# Nanobody design against an Acidobacteriota monooxygenase

The target is antibiotic biosynthesis monooxygenase from an Acidobacteriota bacterium.

Target sequence: MKDEPNIARLWTGQTTHQEAEAYYRHVREKVIPKLKEIEGHKAAYVLCRPIGERIEFLVMTVWDSMTSIRKFAGAEAERAVVAPEAKAVLFSFDEFVRHYEILS

Starting nanobody, numbered sequentially along the chain: QVQLQESGGGLVQPGGSLRLSCAASGSIFSVSPRGWYRQPPGKQREWVATIFGKGDTFYADSVKGRFAISRDNAKNTVYLQMNDLKPEDTAVYYCNALPVLVDSWGQGTQVTVSS

Modelled complex:
Amino acid sequence: MKDEPNIARLWTGQTTHQEAEAYYRHVREKVIPKLKEIEGHKAAYVLCRPIGERIEFLVMTVWDSMTSIRKFAGAEAERAVVAPEAKAVLFSFDEFVRHYEILS
Amino acid sequence: QVQLQESGGGLVQPGGSLRLSCAASGSIFSVSPRGWYRQPPGKQREWVATIFGKGDTFYADSVKGRFAISRDNAKNTVYLQMNDLKPEDTAVYYCNALPVLVDSWGQGTQVTVSS
């Protein structure tokens, strides 16, 4: 029986429309495959919406514990993990993420 | 596997119009953003227009007021109506959808604006 809830880790970033393809390709080809290799990672969702003249991406990843998240994010788990490739195409992004206990 | 097909290109005089079509096969025609891009001779591919599932449309500054993106869900098709065409609009035009980007670029459709 699991003693603690799964954790959602939420991060947002924005791209221009020009850079959206490069950003999403990076997430799909580099980020998501690496997450699947981490014990305790459960799911990843990439959401988007228009915001002004840009596109906002919300990346929500689901984990079985904060311990599993720290395997990905290190000791400062609230700090976002943003690869140089992503920084090169992001207009703006969260430097800190939020973690939520999943109730249902 | 990419299942998008561009068509409707051709040779047109300055000031003319063309309508490009992007037909999709399979069930990728959801609320996902769809877009048009173009690659001018000797230049990198650049974004032209985006349409979201809710109908919101966005355009590069160079084409605003001249181009219109639209879609027909029954035909799984996205269109680009190009009016008042200029020589600088000469390019191979591509369509895409974010969920299928990895190997999704097709052959494109050539638009040439020349007297």

All structures here, and all verdicts on whether a swap strengthens, weakens or maintains binding, come from computation rather than measurement.

## Contacts with the target's strands

What happens with p.Leu98Pro in CDR3, where the binder's leucine rests against target Phe57? Predicted affinity falls steeply from that of the starting design, which serves as the reference until a candidate improves on it. No reliable binding arrangement emerges. Proline restricts the backbone and has less reach than leucine, so it may both distort the loop and miss the aromatic ring.

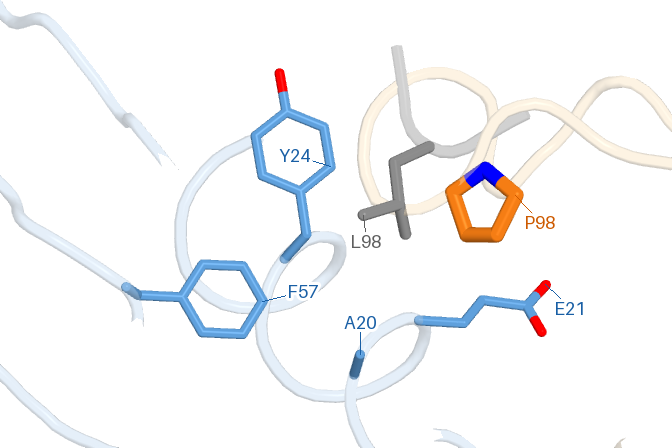
The p.Leu98Pro swap near target Ala20, Glu21, Tyr24 and Phe57, with the old side chain gray, the new one orange and target residues blue. Only one of the repeated predictions is pictured each time, with dashes for its possible hydrogen bonds; the discussion ignores those that don't recur across predictions.

The binder's Phe52, in CDR2, lies against target His17, Arg49, Pro50 and Ile55, so how does p.Phe52Leu fare? It brings a large fall in predicted affinity, and the complex cannot be modelled with confidence. Leucine is hydrophobic too, but probably cannot replace a flat ring lying across this patch.

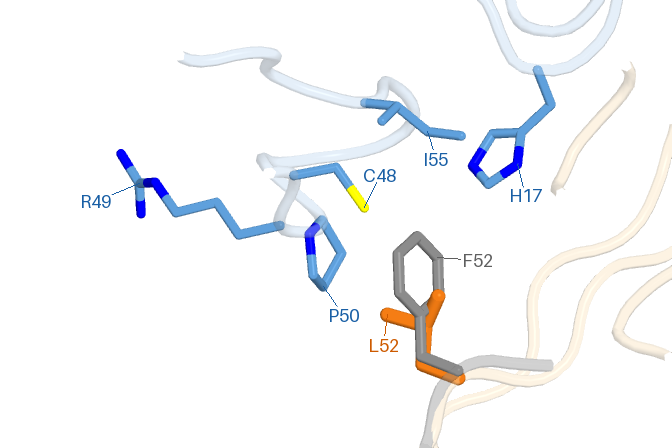
The p.Phe52Leu variant overlaid on the reference pose, beside target His17, Cys48, Arg49, Pro50 and Ile55.

What does p.Phe52Glu do in place of the same ring, whose neighbours include target Arg49? Predicted affinity falls sharply, leaving no dependable pose. A nearby arginine does not guarantee a salt bridge, and placing a charge against target Pro50 and Ile55 would likely cost both hydration and nonpolar contact.

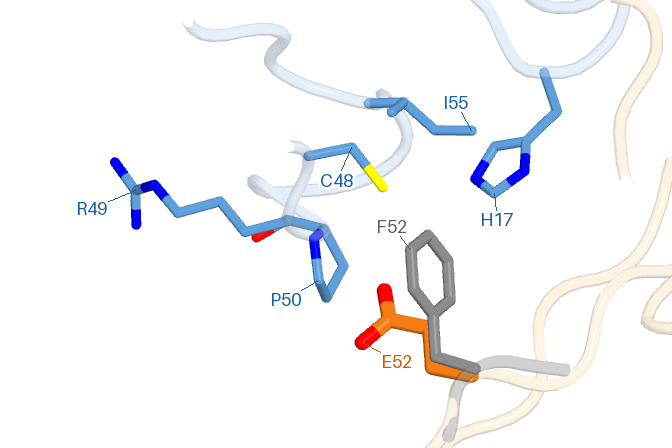
The p.Phe52Glu variant superimposed on the reference pose, with target His17, Arg49, Pro50 and Ile55.

How about p.Phe52Tyr, which adds a hydroxyl to the ring touching target His17, Arg49, Pro50 and Ile55? Predicted affinity falls a long way. The tyrosine hydrogen-bonds to target His17 and still touches it, Pro50 and Ile55, but no longer Arg49, while binder Phe58 picks up target Gly52. Elsewhere, binder Pro33 leaves target Cys48, and the backbone hydrogen bonds linking binder Arg45 and Trp47 to target Gln18 disappear. Accommodating the hydroxyl seems to shift the nanobody, costing more than the new bond returns.

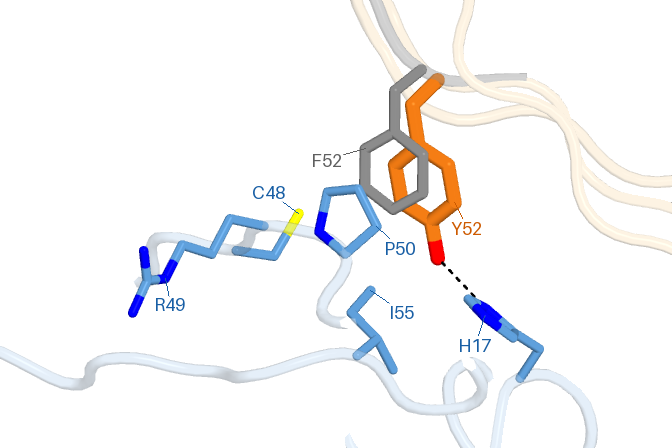
The p.Phe52Tyr swap among target His17, Cys48, Arg49, Pro50 and Ile55.

What follows when p.Leu98Asn puts an amide where the binder's leucine meets target Phe57? The fall in predicted affinity is large, and the candidate's placement is uncertain. Asparagine resembles leucine in outline, but its polar end prefers water or hydrogen-bond partners and is probably a poor match for a phenyl ring.

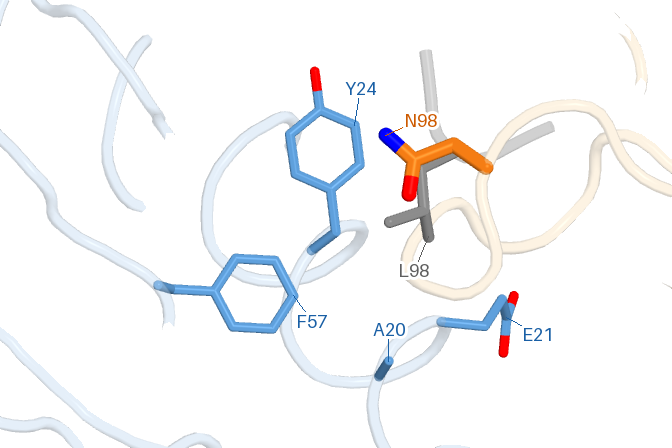
The p.Leu98Asn variant laid onto the reference pose, near target Ala20, Glu21, Tyr24 and Phe57.

In CDR1, binder Pro33 sits against target Cys48, so what is the effect of p.Pro33Gln? Predicted affinity falls far below the reference, with no trustworthy pose. Proline offers a compact nonpolar surface and stiffens the backbone, and a long, polar glutamine may give up both advantages.

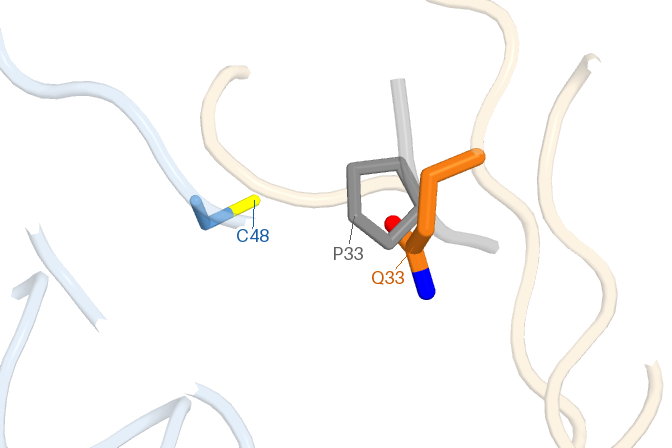
The p.Pro33Gln swap next to target Cys48.

How does p.Leu98Ile compare, exchanging the binder's contact with target Phe57 from leucine to its isomer? Predicted affinity falls heavily. Isoleucine only grazes target Ala20 and Ile55, and the backbone hydrogen bond between binder Pro99 and target Arg28 is lost. Branching closer to the backbone probably changes both where the side chain points and how the loop lies. Equal size and similar hydrophobicity do not ensure an equal fit.

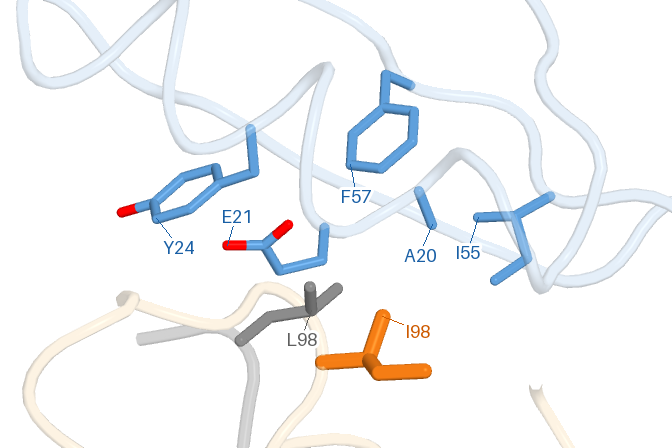
The p.Leu98Ile swap with target Ala20, Glu21, Tyr24, Ile55 and Phe57.

## Contacts with the target's helical surface

Binder Thr50 in CDR2 both touches and hydrogen-bonds to target His17, so what comes of p.Thr50Leu? A large fall in predicted affinity follows, and no convincing complex forms in the model. Leucine has no hydroxyl to offer the histidine, and its extra bulk may crowd the site.

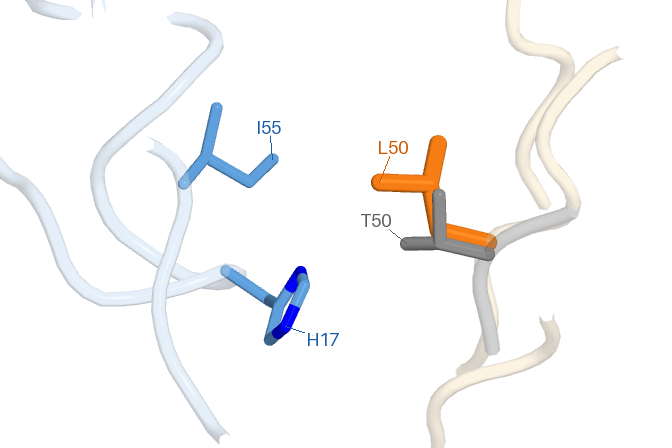
The p.Thr50Leu swap beside target His17 and Ile55.

What if p.Phe52Pro replaces the binder ring that spans target His17, Arg49, Pro50 and Ile55? Predicted affinity falls drastically, and the pose is unresolved. Proline's small, saturated ring probably cannot cover this surface, and it may also bend CDR2.

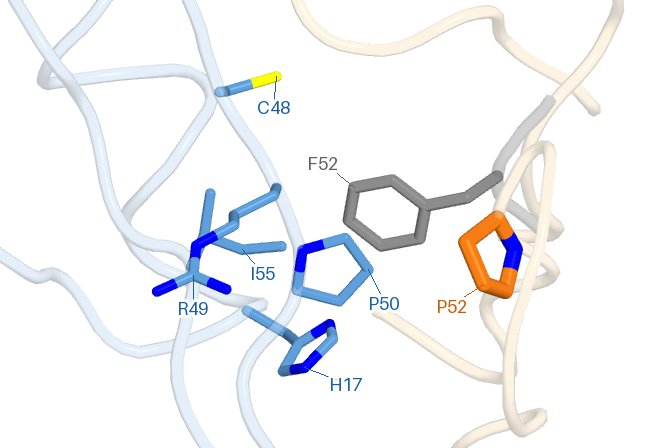
The p.Phe52Pro swap facing target His17, Arg49, Pro50 and Ile55.

Binder Pro99 in CDR3 makes a backbone hydrogen bond to target Arg28, so how does p.Pro99Phe play out? Predicted affinity falls, though less severely than in the preceding candidates. The new ring touches target Ala20, Glu21, Tyr24, Cys48 and Phe57, and the backbone bond now goes to Glu21. Meanwhile, binder Pro33, Thr50 and Phe52 lose their packing against target Cys48, His17 and Arg49, respectively. The bulky ring appears to win its own contacts by displacing those of the other loops.

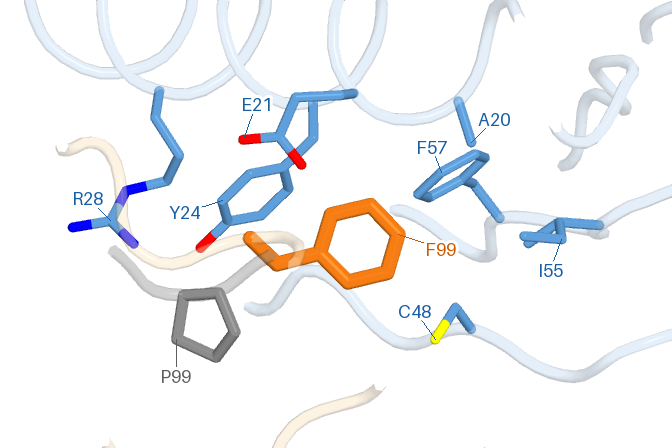
The p.Pro99Phe swap amid target Ala20, Glu21, Tyr24, Arg28, Cys48, Ile55 and Phe57.

What does p.Val102Glu bring to CDR3, where the binder's valine touches target Arg28 and Glu29 and makes a backbone hydrogen bond to Arg25? Predicted affinity falls by a wide margin, without a credible pose. Despite the arginines, this surface also carries target Glu21 and Glu29, which could repel a new carboxylate. Losing valine's compact, branched shape may matter as well.

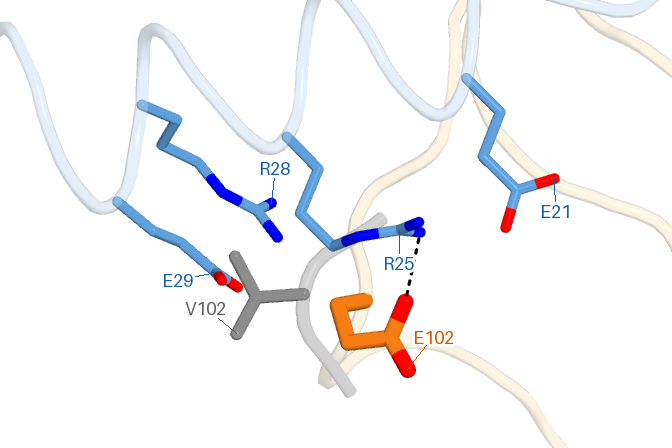
The p.Val102Glu swap near target Glu21, Arg25, Arg28 and Glu29.

## Around target Cys48, Pro50 and Phe57

What is the result of p.Pro33Gly, which removes the binder side chain touching target Cys48? Predicted affinity falls sharply, and the model settles on no clear arrangement. Since both a longer and a smaller residue fare badly, proline's particular shape or rigidity seems to count.

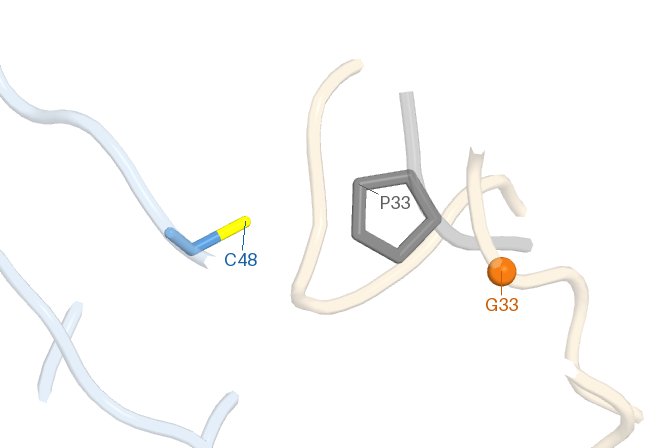
The p.Pro33Gly swap beside target Cys48.

How does p.Phe52Ile do where the binder's phenylalanine meets target His17, Arg49, Pro50 and Ile55? There is a steep fall in predicted affinity and no reliable pose. As with leucine, a branched aliphatic group seems unable to stand in for the flat aromatic face.

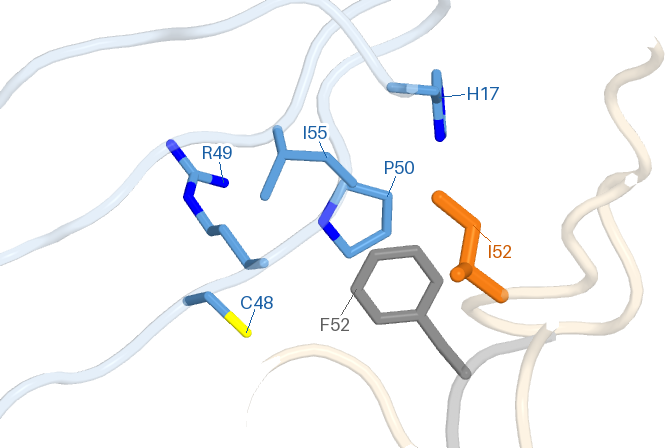
The p.Phe52Ile swap with target His17, Arg49, Pro50 and Ile55.

And p.Phe52Gln, which offers those same target residues a neutral amide in place of the ring? Predicted affinity again falls greatly, with the binding geometry left in doubt. Glutamine fares badly just as glutamate does, which suggests that charge alone does not explain the earlier loss.

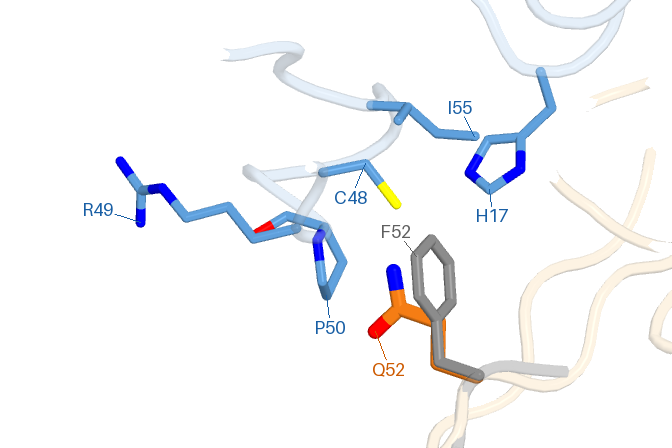
The p.Phe52Gln variant overlaid on the reference pose, beside target His17, Arg49, Pro50 and Ile55.

What happens when p.Leu98Tyr sets an aromatic ring where the binder's leucine touches target Phe57? Predicted affinity falls far, and no pose is well supported. Aromatic rings can pair favorably, but tyrosine may be too long and rigid for this spot. Together, the swaps at this position point to a need for leucine's specific shape.

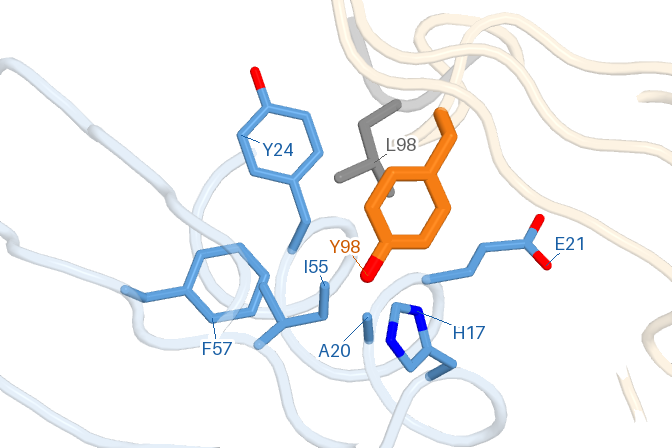
The p.Leu98Tyr swap among target His17, Ala20, Glu21, Tyr24, Ile55 and Phe57.

Binder Phe58, also in CDR2, leans on target His17 and Pro50, so where does p.Phe58Leu lead? It leads to a large fall in predicted affinity and an uncertain complex. Histidine and proline both pack well against aromatic faces, and leucine probably cannot supply that broad contact.

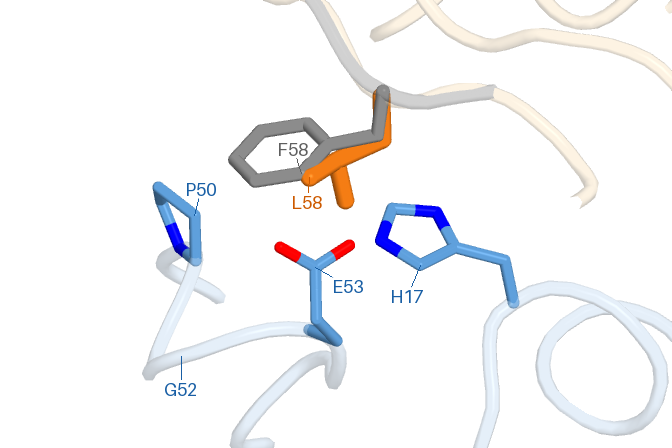
The p.Phe58Leu variant superimposed on the reference pose, near target His17, Pro50, Gly52 and Glu53.

## Across the three CDR loops

What does p.Ile28Leu do in CDR1, where the binder's isoleucine has no lasting contact with the target? Predicted affinity rises, and this candidate becomes the reference. Leucine makes no persistent contact either, so direct contacts do not explain the gain. An effect on the loop's conformation is possible but unproven.

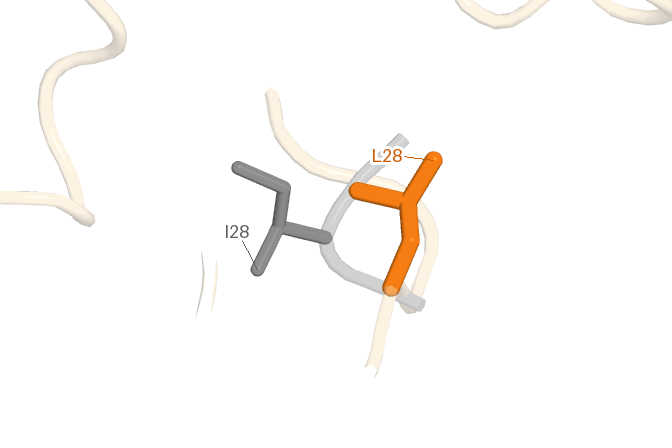
The p.Ile28Leu swap, with no target residue close enough to be drawn.

In this reference, which carries Leu28, binder Phe52 touches target Arg49, Pro50 and Ile55, so how does p.Phe52Trp fare? Predicted affinity falls steeply. Tryptophan retains those contacts and adds target Cys48, but binder Pro33 loses Cys48, and binder Thr50 loses both its hydrogen bond and its packing with target His17. The larger ring probably pushes its neighbours out of position, and the swap is not kept.

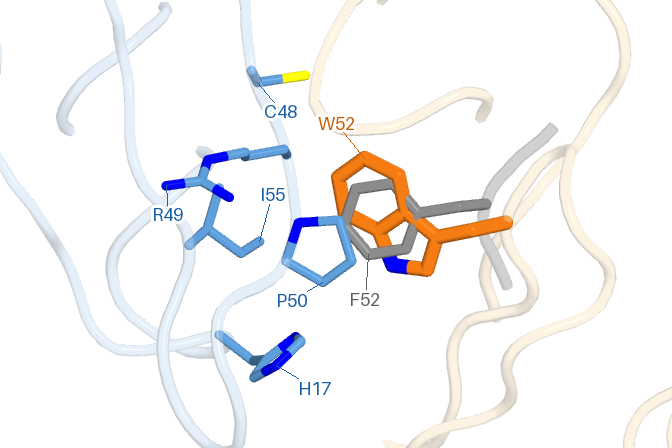
The p.Phe52Trp swap against target His17, Cys48, Arg49, Pro50 and Ile55.

What comes of adding p.Pro99Ala to the Leu28 reference, at the binder proline whose backbone hydrogen-bonds to target Arg28? Predicted affinity rises, and the swap is carried forward. Alanine preserves the same bond and gains no new partner, so the contacts offer no direct explanation. It may let CDR3 settle more comfortably than proline does, without the bulk that phenylalanine brings.

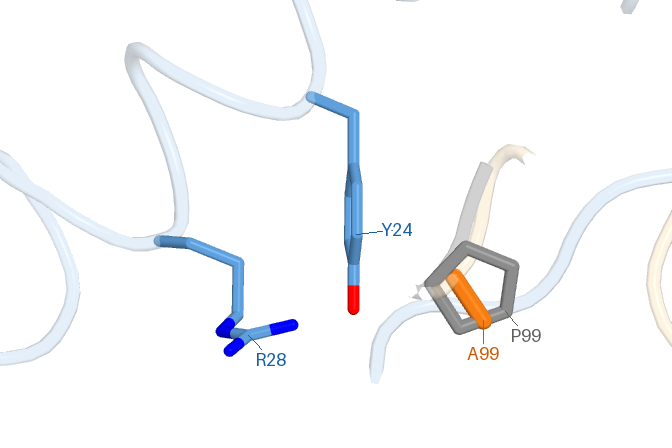
The p.Pro99Ala swap near target Tyr24 and Arg28.

## The interface as a whole

The best design is p.Ile28Leu/p.Pro99Ala. Its predicted affinity is far above that of the starting nanobody, and its interface is modelled with confidence.

Final sequence: QVQLQESGGGLVQPGGSLRLSCAASGSLFSVSPRGWYRQPPGKQREWVATIFGKGDTFYADSVKGRFAISRDNAKNTVYLQMNDLKPEDTAVYYCNALAVLVDSWGQGTQVTVSS

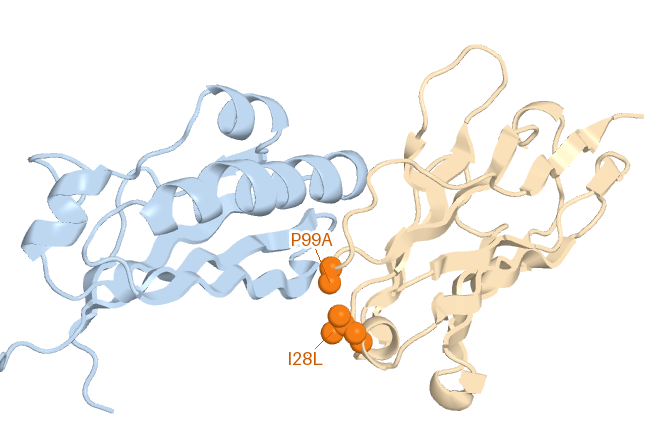
The whole final complex, with the target pale blue, the binder pale orange and the side chains changed by p.Ile28Leu/p.Pro99Ala as orange spheres.

On this target, the predictions favor a closely fitted CDR2. Binder Phe52 covers target Arg49, Pro50 and Ile55, and no smaller, polar or larger aromatic replacement tried matches it. Target His17 is best served by a small hydroxyl-bearing residue, binder Thr50, and an aromatic ring, binder Phe58, which also meets Pro50. Target Cys48 suits the compact, rigid binder Pro33. Framework residues Arg45 and Trp47 add backbone hydrogen bonds to target Gln18, though neither is varied here.

In CDR3, the predictions favor binder Leu98, which in the final model touches target Glu21, Tyr24 and Phe57, and a small alanine at 99 that keeps the backbone bond to target Arg28. Binder Val102, with its backbone bond to target Arg25, is preferred over glutamate. The untested binder Leu101 lies along target Glu21, Tyr24, Arg25 and Arg28. Away from the contact surface, leucine is favored over isoleucine at binder position 28.

The predictions argue against polar or charged replacements for the nonpolar contacts, against assuming that similar hydrophobic residues are interchangeable, and against bulkier side chains that gain local contacts while undoing those of their neighbours.